Nanobody design against a PaREP1 domain protein from Pyrobaculum

The site on this Pyrobaculum PaREP1 domain-containing protein mixes helical leucines, valines and isoleucines with charges of both signs and a loop that exposes its backbone. A binder has to cover the nonpolar surface while leaving the polar groups around it either paired or in water.

Target sequence: MDIVLEKPWKNLKEYVKARLDEAVVELRLALVLLAEGYTRNAAGKAFQAFKSYLAAVAGEQRDKLAASFKDVDRIIAYMPTRAVAKISSTLGLEREGRIALALHQYQYNGPDPEGVMSLYPDRESAKNDICWLAKRLMELIGTEIDTYIKVCNST

Starting nanobody (VHH): QVQLVESGGGLVQAGGSLRLSCAASGRTDDIYAMGWFRQAPGKEREFVAVVYTGSGITDYAHSVKGRFTISRDNAKNTVYLQMNSLKPEDTAVYYCAVRVIGDLLRRNYYWGQGTQVTVSS

Folding the sequences together gives this model.
């Protein structure tokens, strides 16, 4: 994953596979950070894992997105944060997209008991959504990560 | 459009080893993940192990971690499951499964027919 990422218009299959590998790597990192108590960093990696997965799906579903974006190939290739909500909604991943964007906000703003700068009043509420998104990503990608069980199944 | 052929199942005593193989054909360039699931009688099919064809990253179910090893040969069309230190609880039908690009939102697996593994006391 440290080599040059092919552009989707040059080699779509390799682009999609590379983004899926990236999603797995980012998700594993999110769970390691969560296990160590770094909830802001874990939220950031969970958001990045979702974006990588979304880029893979967007590559496959280019025609669905082409009606909604002027430069759809560039949007797929770079997956800018500003496009995540619309792409997620178009592809049937609206709930996942909303939670990923909330976690992105939490990465920068941290816990906010008054709810001004973040949807998460405390670290535990952020952890719950990190765990929810991680489980969804494991289902969507088709994997199980041992760190998830150790961190998220503490009920 | 993807065909999977498993082999290597059988009867083995507890503490023994088996190696399962699964050969894939058709659409093999589309495969991004190859893995194994198992199903004991009266239970739901459960995940065992996966390998990602691009990165070679592997993941395991907690119950088999440290005892089972998934691997893929250089031809990229065959996946193996080395099962060591087998327990009676590992008794199940083992299914080879693959995921392909082009089906990401459907989350469909292509499945083999299964191979029986029986671990006797």
């Amino acid at each position: 994953m440290d080599i040059v990422l092919e552009k989707p218009w040059k080699n779509l299959k390799e682009y999609v596979k590379a983004r899926l590998d990236e999603a797995v790597v980012e998700l594993r990192l999110a769970l390691v950070l969560l296990a160590e108590g770094y909830t802001r960093n874990a939220a950031g990696k969970a958001f990045q894992a979702f974006k990588s997965y979304l880029a893979a799906v967007a590559g496959e579903q280019r025609d669905k997105l082409a009606a909604s974006f002027k430069d759809v190939d560039r949007i797929i290739a770079y997956m800018p944060t500003r496009a995540v909500a619309k792409i997620s909604s178009t592809l049937g991943l609206e709930r996942e997209g909303r939670i990923a964007l909330a976690l992105h906000q939490y990465q920068y703003n941290g816990p906010d008991p008054e709810g001004v700068m973040s949807l998460y009043p405390d670290r535990e509420s952020a952890k719950n959504d990190i765990c929810w998104l991680a489980k969804r990503l494991m289902e969507l990608i088709g994997t199980e990560i041992d760190t998830y069980i150790k961190v998220c199944n503490s009920t | 459009q993807v065909q999977l052929v498993e082999s290597g199942g059988g009867l083995v005593q507890a503490g023994g080893s088996l190696r399962l193989s699964c050969a894939a054909s058709g659409r093999t360039d589309d495969i991004y993940a190859m893995g194994w699931f198992r199903q004991a009688p009266g239970k739901e099919r459960e995940f065992v192990a996966v390998v990602y064809t691009g990165s070679g990253i592997t993941d395991y179910a907690h119950s088999v971690k440290g005892r089972f090893t998934i691997s893929r040969d250089n031809a990229k069309n065959t996946v193996y499951l080395q099962m060591n230190s087998l327990k009676p609880e590992d008794t199940a039908v083992y299914y080879c499964a693959v995921r392909v690009i082009g089906d990401l939102l459907r989350r469909n697996y292509y499945w083999g027919q299964g191979t029986q593994v029986t671990v006797s006391s």

The structures and binding outcomes described here all come from computational prediction, not measurement. Numbering is sequential along each chain and follows no antibody scheme.

At the start, the binder's CDR1 meets target Lys13 and Lys17, CDR2 lies along target Asp21, Val24 and Arg28, and CDR3 reaches target Glu60 and Leu140. Each variant is built on and compared with the baseline, the best design so far. All changes are in the binder.

1. Asp59→Arg/Ile101→Leu. Asp59 in CDR2 forms a salt bridge with target Arg28, and Ile101 in CDR3 rests against target Lys13, Val16 and Lys17. Swapping in this pair is predicted to leave a far weaker binder, so the baseline stays. Leu101 keeps the same partners, but Arg59 puts a positive charge beside target Arg28, and binder Asp29 loses its backbone hydrogen bond to target Lys17. Repulsion between the arginines is the likely cause, although neither change is isolated.

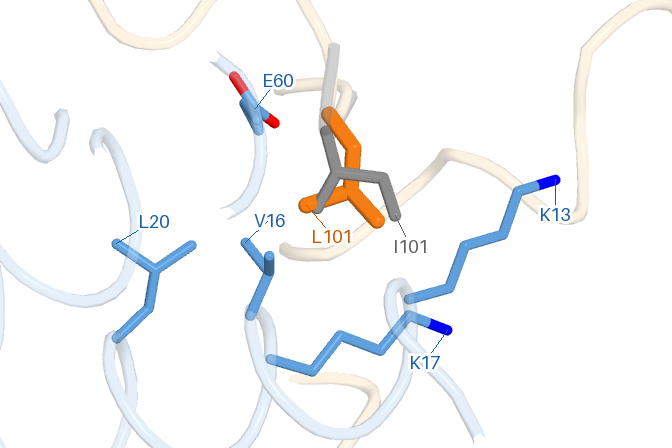
Ile101→Leu near target Lys13, Val16 and Lys17, with the old side chain gray, the new one orange and target residues blue. Here and below, any dashes link polar atoms that lie close in one sampled model; a bond that most other predictions lack is treated as absent in the text.

2. Arg99→His. This CDR3 arginine hydrogen bonds to the backbone of target Leu140 and Ile141. In the prediction, the variant is probably indistinguishable from the baseline, and it is not kept. His99 gives up those bonds and lies against target Gly142, while the backbone of binder Asp103 gains a bond to target Glu60. The arginine's bonds appear either minor or replaceable.

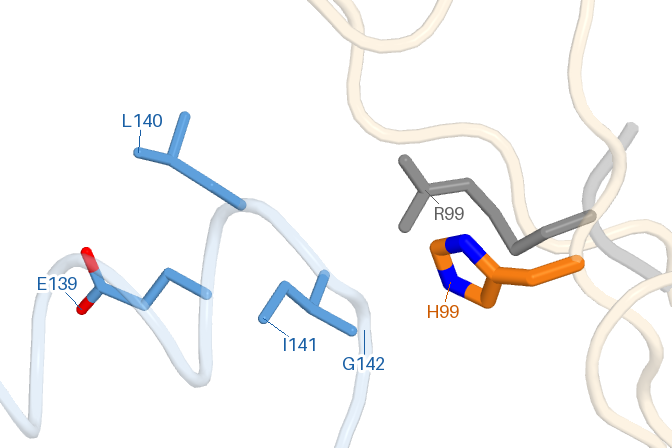
Arg99→His beside target Leu140, Ile141 and Gly142.

3. Asp29→Ser/Asp59→Ser. Asp29 in CDR1 bonds through its backbone to target Lys17, and Asp59 pairs with target Arg28. Placed in the baseline, the serines shift predicted binding unfavorably and are dropped. Ser29 keeps the backbone bond and adds a hydrogen bond to target Lys13; Ser59 trades the salt bridge for hydrogen bonds to target Arg28 and Thr143. Both positions remain engaged, so the contacts do not clearly explain the loss.

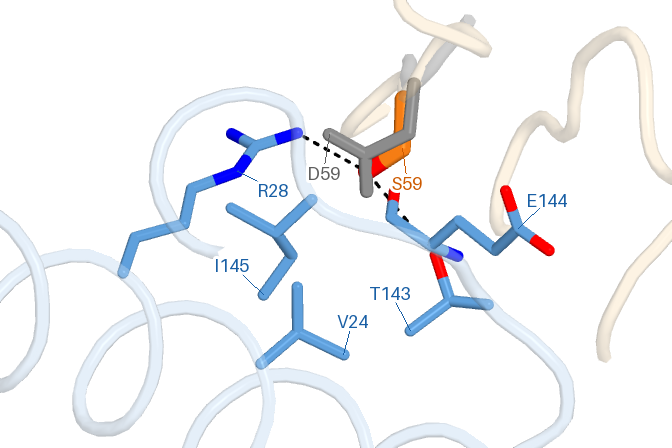
Asp59→Ser near target Arg28, Thr143 and Glu144.

4. Ile31→Ser/Gly102→Lys. Both original residues make backbone hydrogen bonds, Ile31 in CDR1 to target Lys17 and Gly102 in CDR3 to target Glu60. The swap is expected to weaken binding, and the baseline stands. Ser31 preserves its bond, whereas Lys102 only grazes Glu60 despite their opposite charges. Binder Arg27 and Asp29 both approach target Lys13, one as a like charge and the other in a salt bridge. These mixed effects single out no cause.

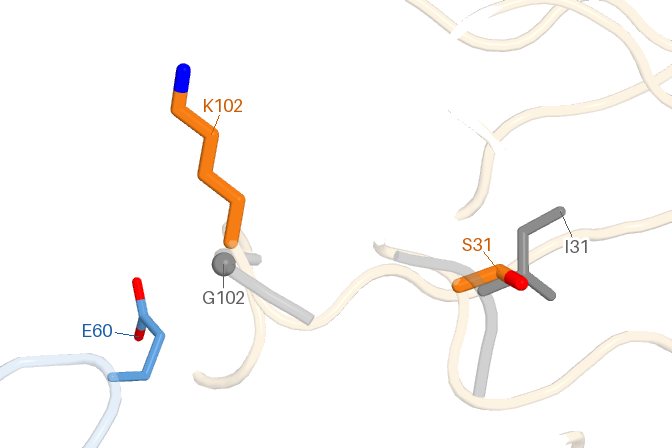
Ile31→Ser/Gly102→Lys, shown with target Glu60.

5. Gly54→Ser/Val100→Thr. Gly54 in CDR2 scarcely reaches target Asp21, and Val100 in CDR3 has no lasting target contact. The pair is modelled as probably tighter than the baseline, and both changes carry forward. Ser54 hydrogen bonds to Asp21, while Thr100 still has no steady partner. Binder Asp29 gains a salt bridge to target Lys13, and binder Asp103 a backbone bond to target Glu60. A side chain at 54 plausibly fills unused space, though Thr100 may contribute indirectly.

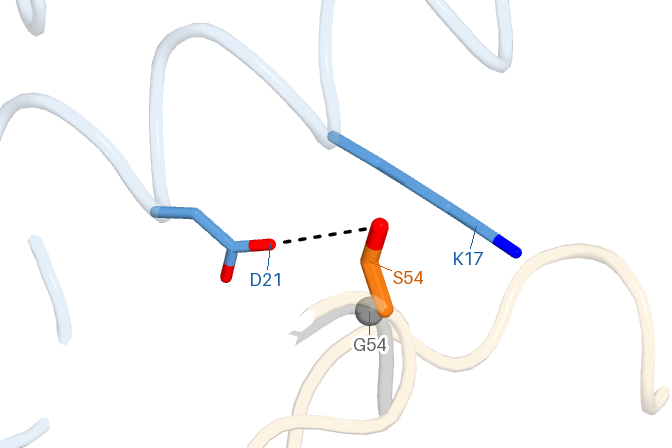
Gly54→Ser beside target Lys17 and Asp21.

6. Ala33→Leu. This CDR1 alanine makes no consistent contact with the target. Leucine here shifts computed binding favorably and joins the baseline. It reaches target Gly142, against which binder Tyr109 also settles, and binder His62 meets target Asp146. Binder Tyr52 loses its hydrogen bond to target Thr143. Glycine leaves the loop backbone accessible, so the longer nonpolar side chain probably helps by covering surface that alanine cannot reach.

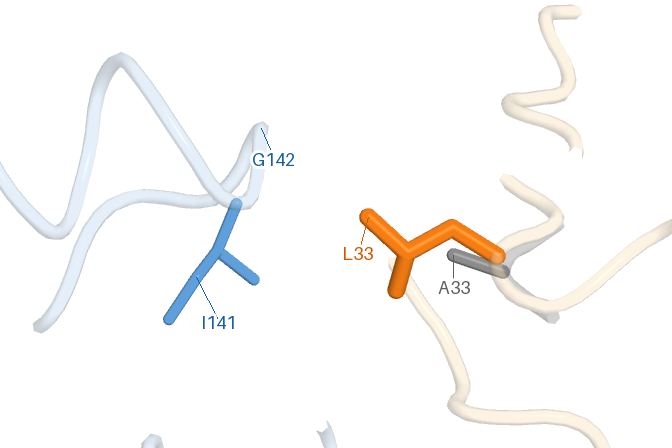
Ala33→Leu beside target Ile141 and Gly142.

7. Thr58→Ser/Tyr109→Ala. Thr58 in CDR2 bonds through its backbone to target Arg28; Tyr109 in CDR3 lies on target Gly142 and hydrogen bonds to its backbone. The smaller residues are predicted to leave an about equally good binder and are not adopted. Ser58 retains the backbone bond, but Ala109 loses touch with the target. The tyrosine seems dispensable here, perhaps offset by a renewed bond from binder Ser54 to target Asp21.

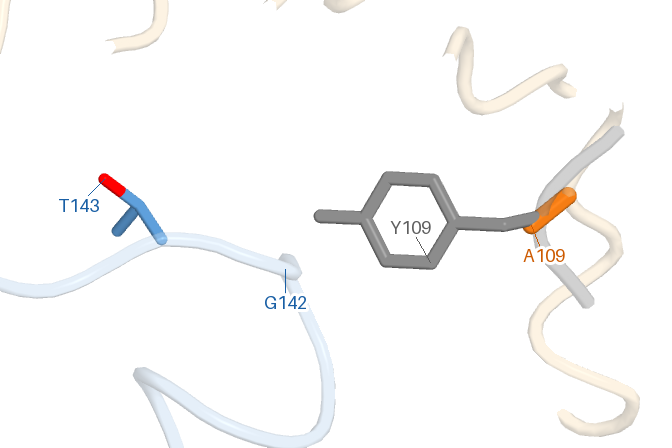
Tyr109→Ala near target Gly142 and Thr143.

8. Tyr52→Phe/Ser54→Leu. In the current baseline's CDR2, Tyr52 sits against target Val24 and Ile141, and Ser54 against target Lys17. The prediction marks this variant as probably tighter, and it becomes the baseline. Phe52 keeps its partners and adds target Thr143, while Leu54 spans target Ile3, Lys17 and Ala18. Binder Tyr32, Val50 and Asp59 also gain packing. Broader nonpolar contact, with removal of a tyrosine hydroxyl no longer bonded to the target, likely explains the pair's advantage.

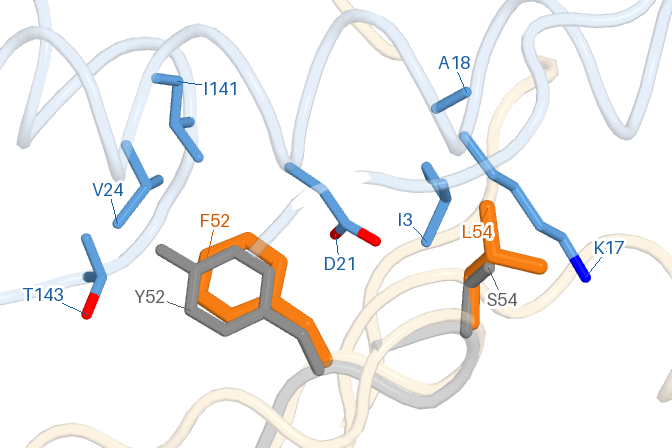
Tyr52→Phe/Ser54→Leu among target Ile3, Lys17, Ala18, Val24, Ile141 and Thr143.

9. Asp29→Asn/Asp103→Thr. Asp29 has a salt bridge to target Lys13 and a backbone bond to target Lys17; Asp103 in CDR3 has a backbone bond to target Glu60. Together the changes leave predicted binding about where it was, and neither is retained. Asn29 keeps only the backbone bond, and Thr103 merely brushes Glu60. The lost salt bridge may matter little because binder Asp30 also pairs with Lys13.

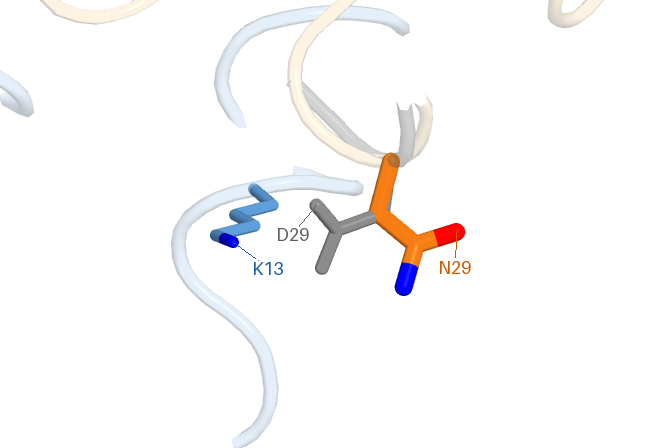
Asp29→Asn beside target Lys13.

10. Asp30→Glu/Asp59→Gln. Asp30 in CDR1 pairs with target Lys13. Asp59 now combines its salt bridge to target Arg28 with a hydrogen bond to target Thr143 and contact with Glu144. Swapping in both is expected to give a comparable binder, so the baseline holds. Glu30 preserves its salt bridge, while Gln59 only skims the target. This suggests that the pairing with Arg28 is not essential in this baseline.

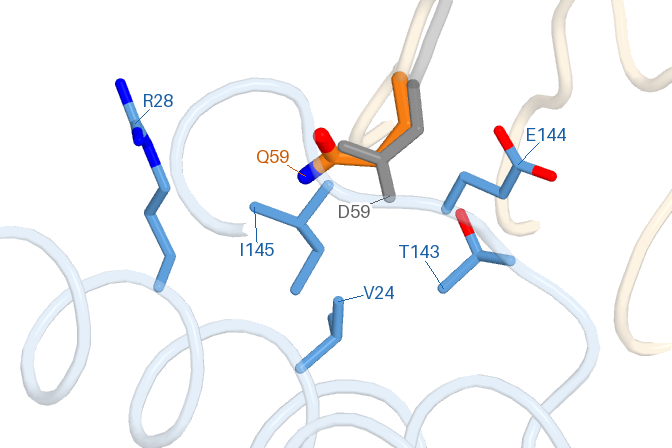
Asp59→Gln near target Val24, Arg28, Thr143 and Glu144.

11. Arg99→Lys. Arg99 at this stage hydrogen bonds to the backbone of target Leu140. Modelled binding is probably no different from the baseline, which keeps arginine. Lys99 makes the same bond and touches target Ile141. Binder Gly102 and Leu104 lose their backbone bonds to target Glu60, while Leu104 gains one to target Tyr53. The exchanges appear roughly to balance.

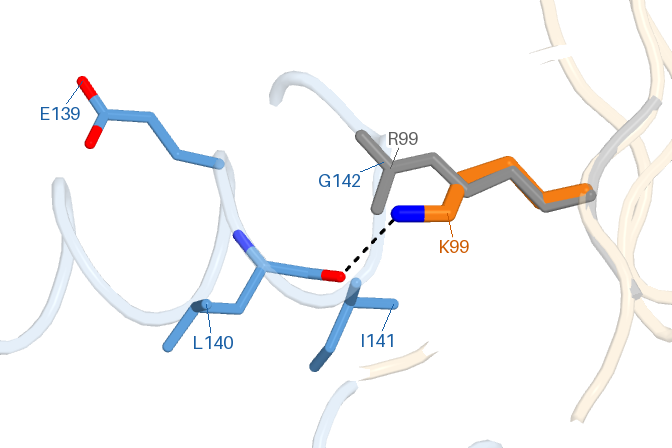
Arg99→Lys beside target Leu140 and Ile141.

12. Arg99→Asn. The original contact is again the hydrogen bond to the backbone of target Leu140. Asparagine leaves computed binding essentially unchanged and is not carried forward. The shorter side chain makes only glancing contact with target Ile141 and Gly142, and nothing is gained elsewhere. Position 99 therefore seems to need neither its charge nor its hydrogen bond.

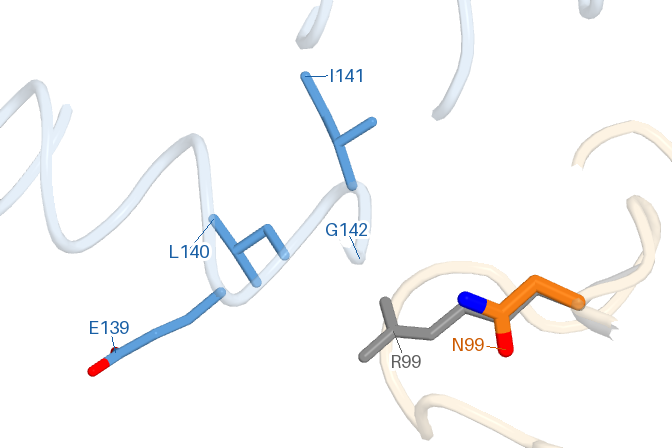
Arg99→Asn near target Leu140, Ile141 and Gly142.

13. Asp59→Asn. The aspartate engages target Arg28, Thr143 and Glu144. Swapping in its neutral amide is predicted to leave binding about as strong, and Asp59 stays. Asn59 hydrogen bonds to Arg28 and Thr143; binder Ile57 gains contact with target Val24 as binder Val50 loses Thr143. Because this change is made alone, it is the clearest sign that a negative charge at 59 is optional here.

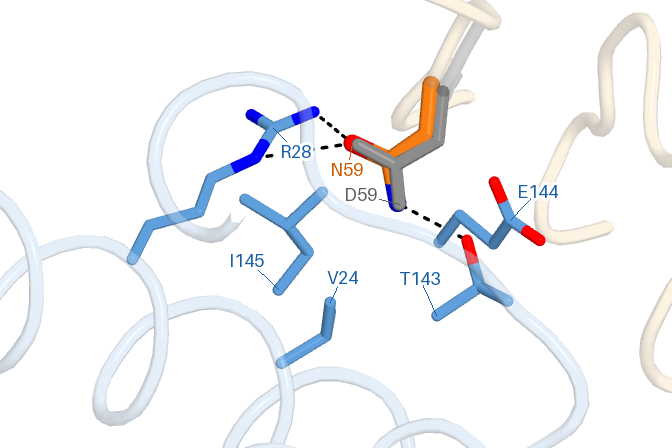
Asp59→Asn near target Arg28, Thr143 and Glu144.

14. Leu54→Tyr/Gly102→Glu. Leu54 covers target Ile3, Lys17 and Ala18, and Gly102 bonds through its backbone to target Glu60. The variant is computed to be probably on a par with the baseline and is set aside. Tyr54 lies along target Glu14, Lys17, Ala18 and Asp21 and hydrogen bonds to the backbone of target Val4. Glu102 hardly touches Glu60, and binder Leu104 loses its bond there. Both changes may be tolerated, or a gain at one may hide a cost at the other.

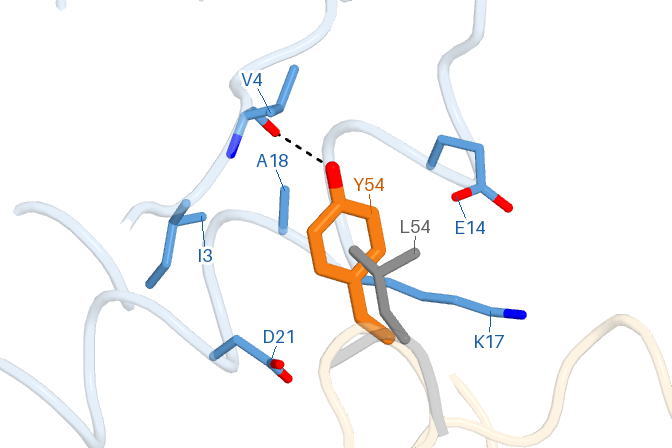
Leu54→Tyr among target Ile3, Val4, Glu14, Lys17, Ala18 and Asp21.

15. Ile57→Thr/Asp59→Asn. Ile57 in CDR2 lightly touches target Asp21, Val24, Val25 and Arg28, while Asp59 engages target Arg28, Thr143 and Glu144. Placed in the baseline, the pair leaves predicted binding much as it was and is not kept. Thr57 remains peripheral, Asn59 again bonds to Arg28 and Thr143, and binder Ser55 loses its backbone bond to target Asp21. Such loose contact probably makes position 57 tolerant of a smaller, more polar residue.

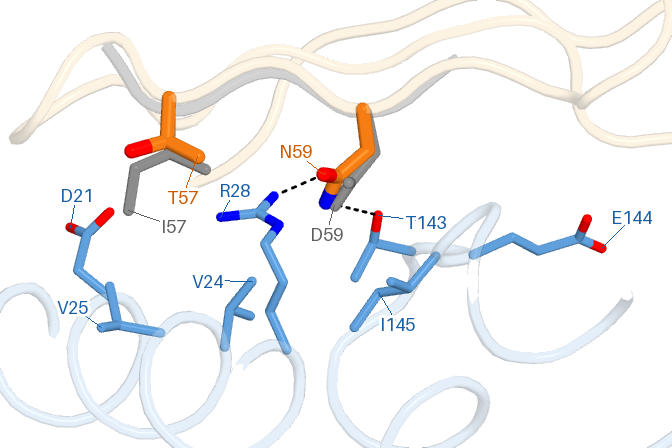
Ile57→Thr/Asp59→Asn near target Asp21, Val24, Arg28 and Thr143.

The best design overall is variant 8, which carries Ala33→Leu/Tyr52→Phe/Gly54→Leu/Val100→Thr relative to the start. It is predicted to bind far better than the starting nanobody, and its interface is modelled with confidence.

Final sequence: QVQLVESGGGLVQAGGSLRLSCAASGRTDDIYLMGWFRQAPGKEREFVAVVFTLSGITDYAHSVKGRFTISRDNAKNTVYLQMNSLKPEDTAVYYCAVRTIGDLLRRNYYWGQGTQVTVSS

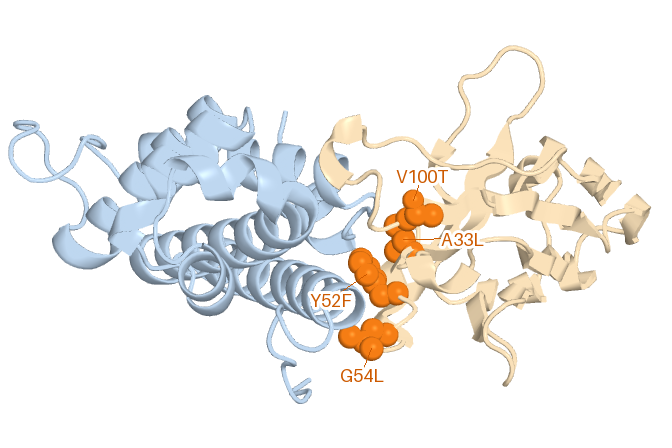
The final complex, with the target pale blue, the binder pale orange and side chains that differ from the start as orange spheres.

The predictions favor fuller nonpolar coverage of this site. Leucine at binder position 33, over target Gly142, is the only gain traced to a single change. Phe52, against target Val24, Ile141 and Thr143, is favored together with Leu54, against target Ile3, Lys17 and Ala18; tyrosine also fits at 54. Binder Tyr32, Ile101, Leu104 and Leu105 supply further packing in the model, though their individual contributions are untested.

Among the polar contacts, an acidic residue at binder position 30 maintains the pairing with target Lys13, and aspartate or a neutral amide suits position 59, facing target Arg28. Position 99 accepts arginine, histidine, lysine or asparagine with little predicted difference. The main thing to avoid is probably a positive charge opposite Arg28, although that evidence comes from a paired change. The predictions also disfavor Asp29→Ser/Asp59→Ser and Ile31→Ser/Gly102→Lys, without showing which member of either pair is responsible.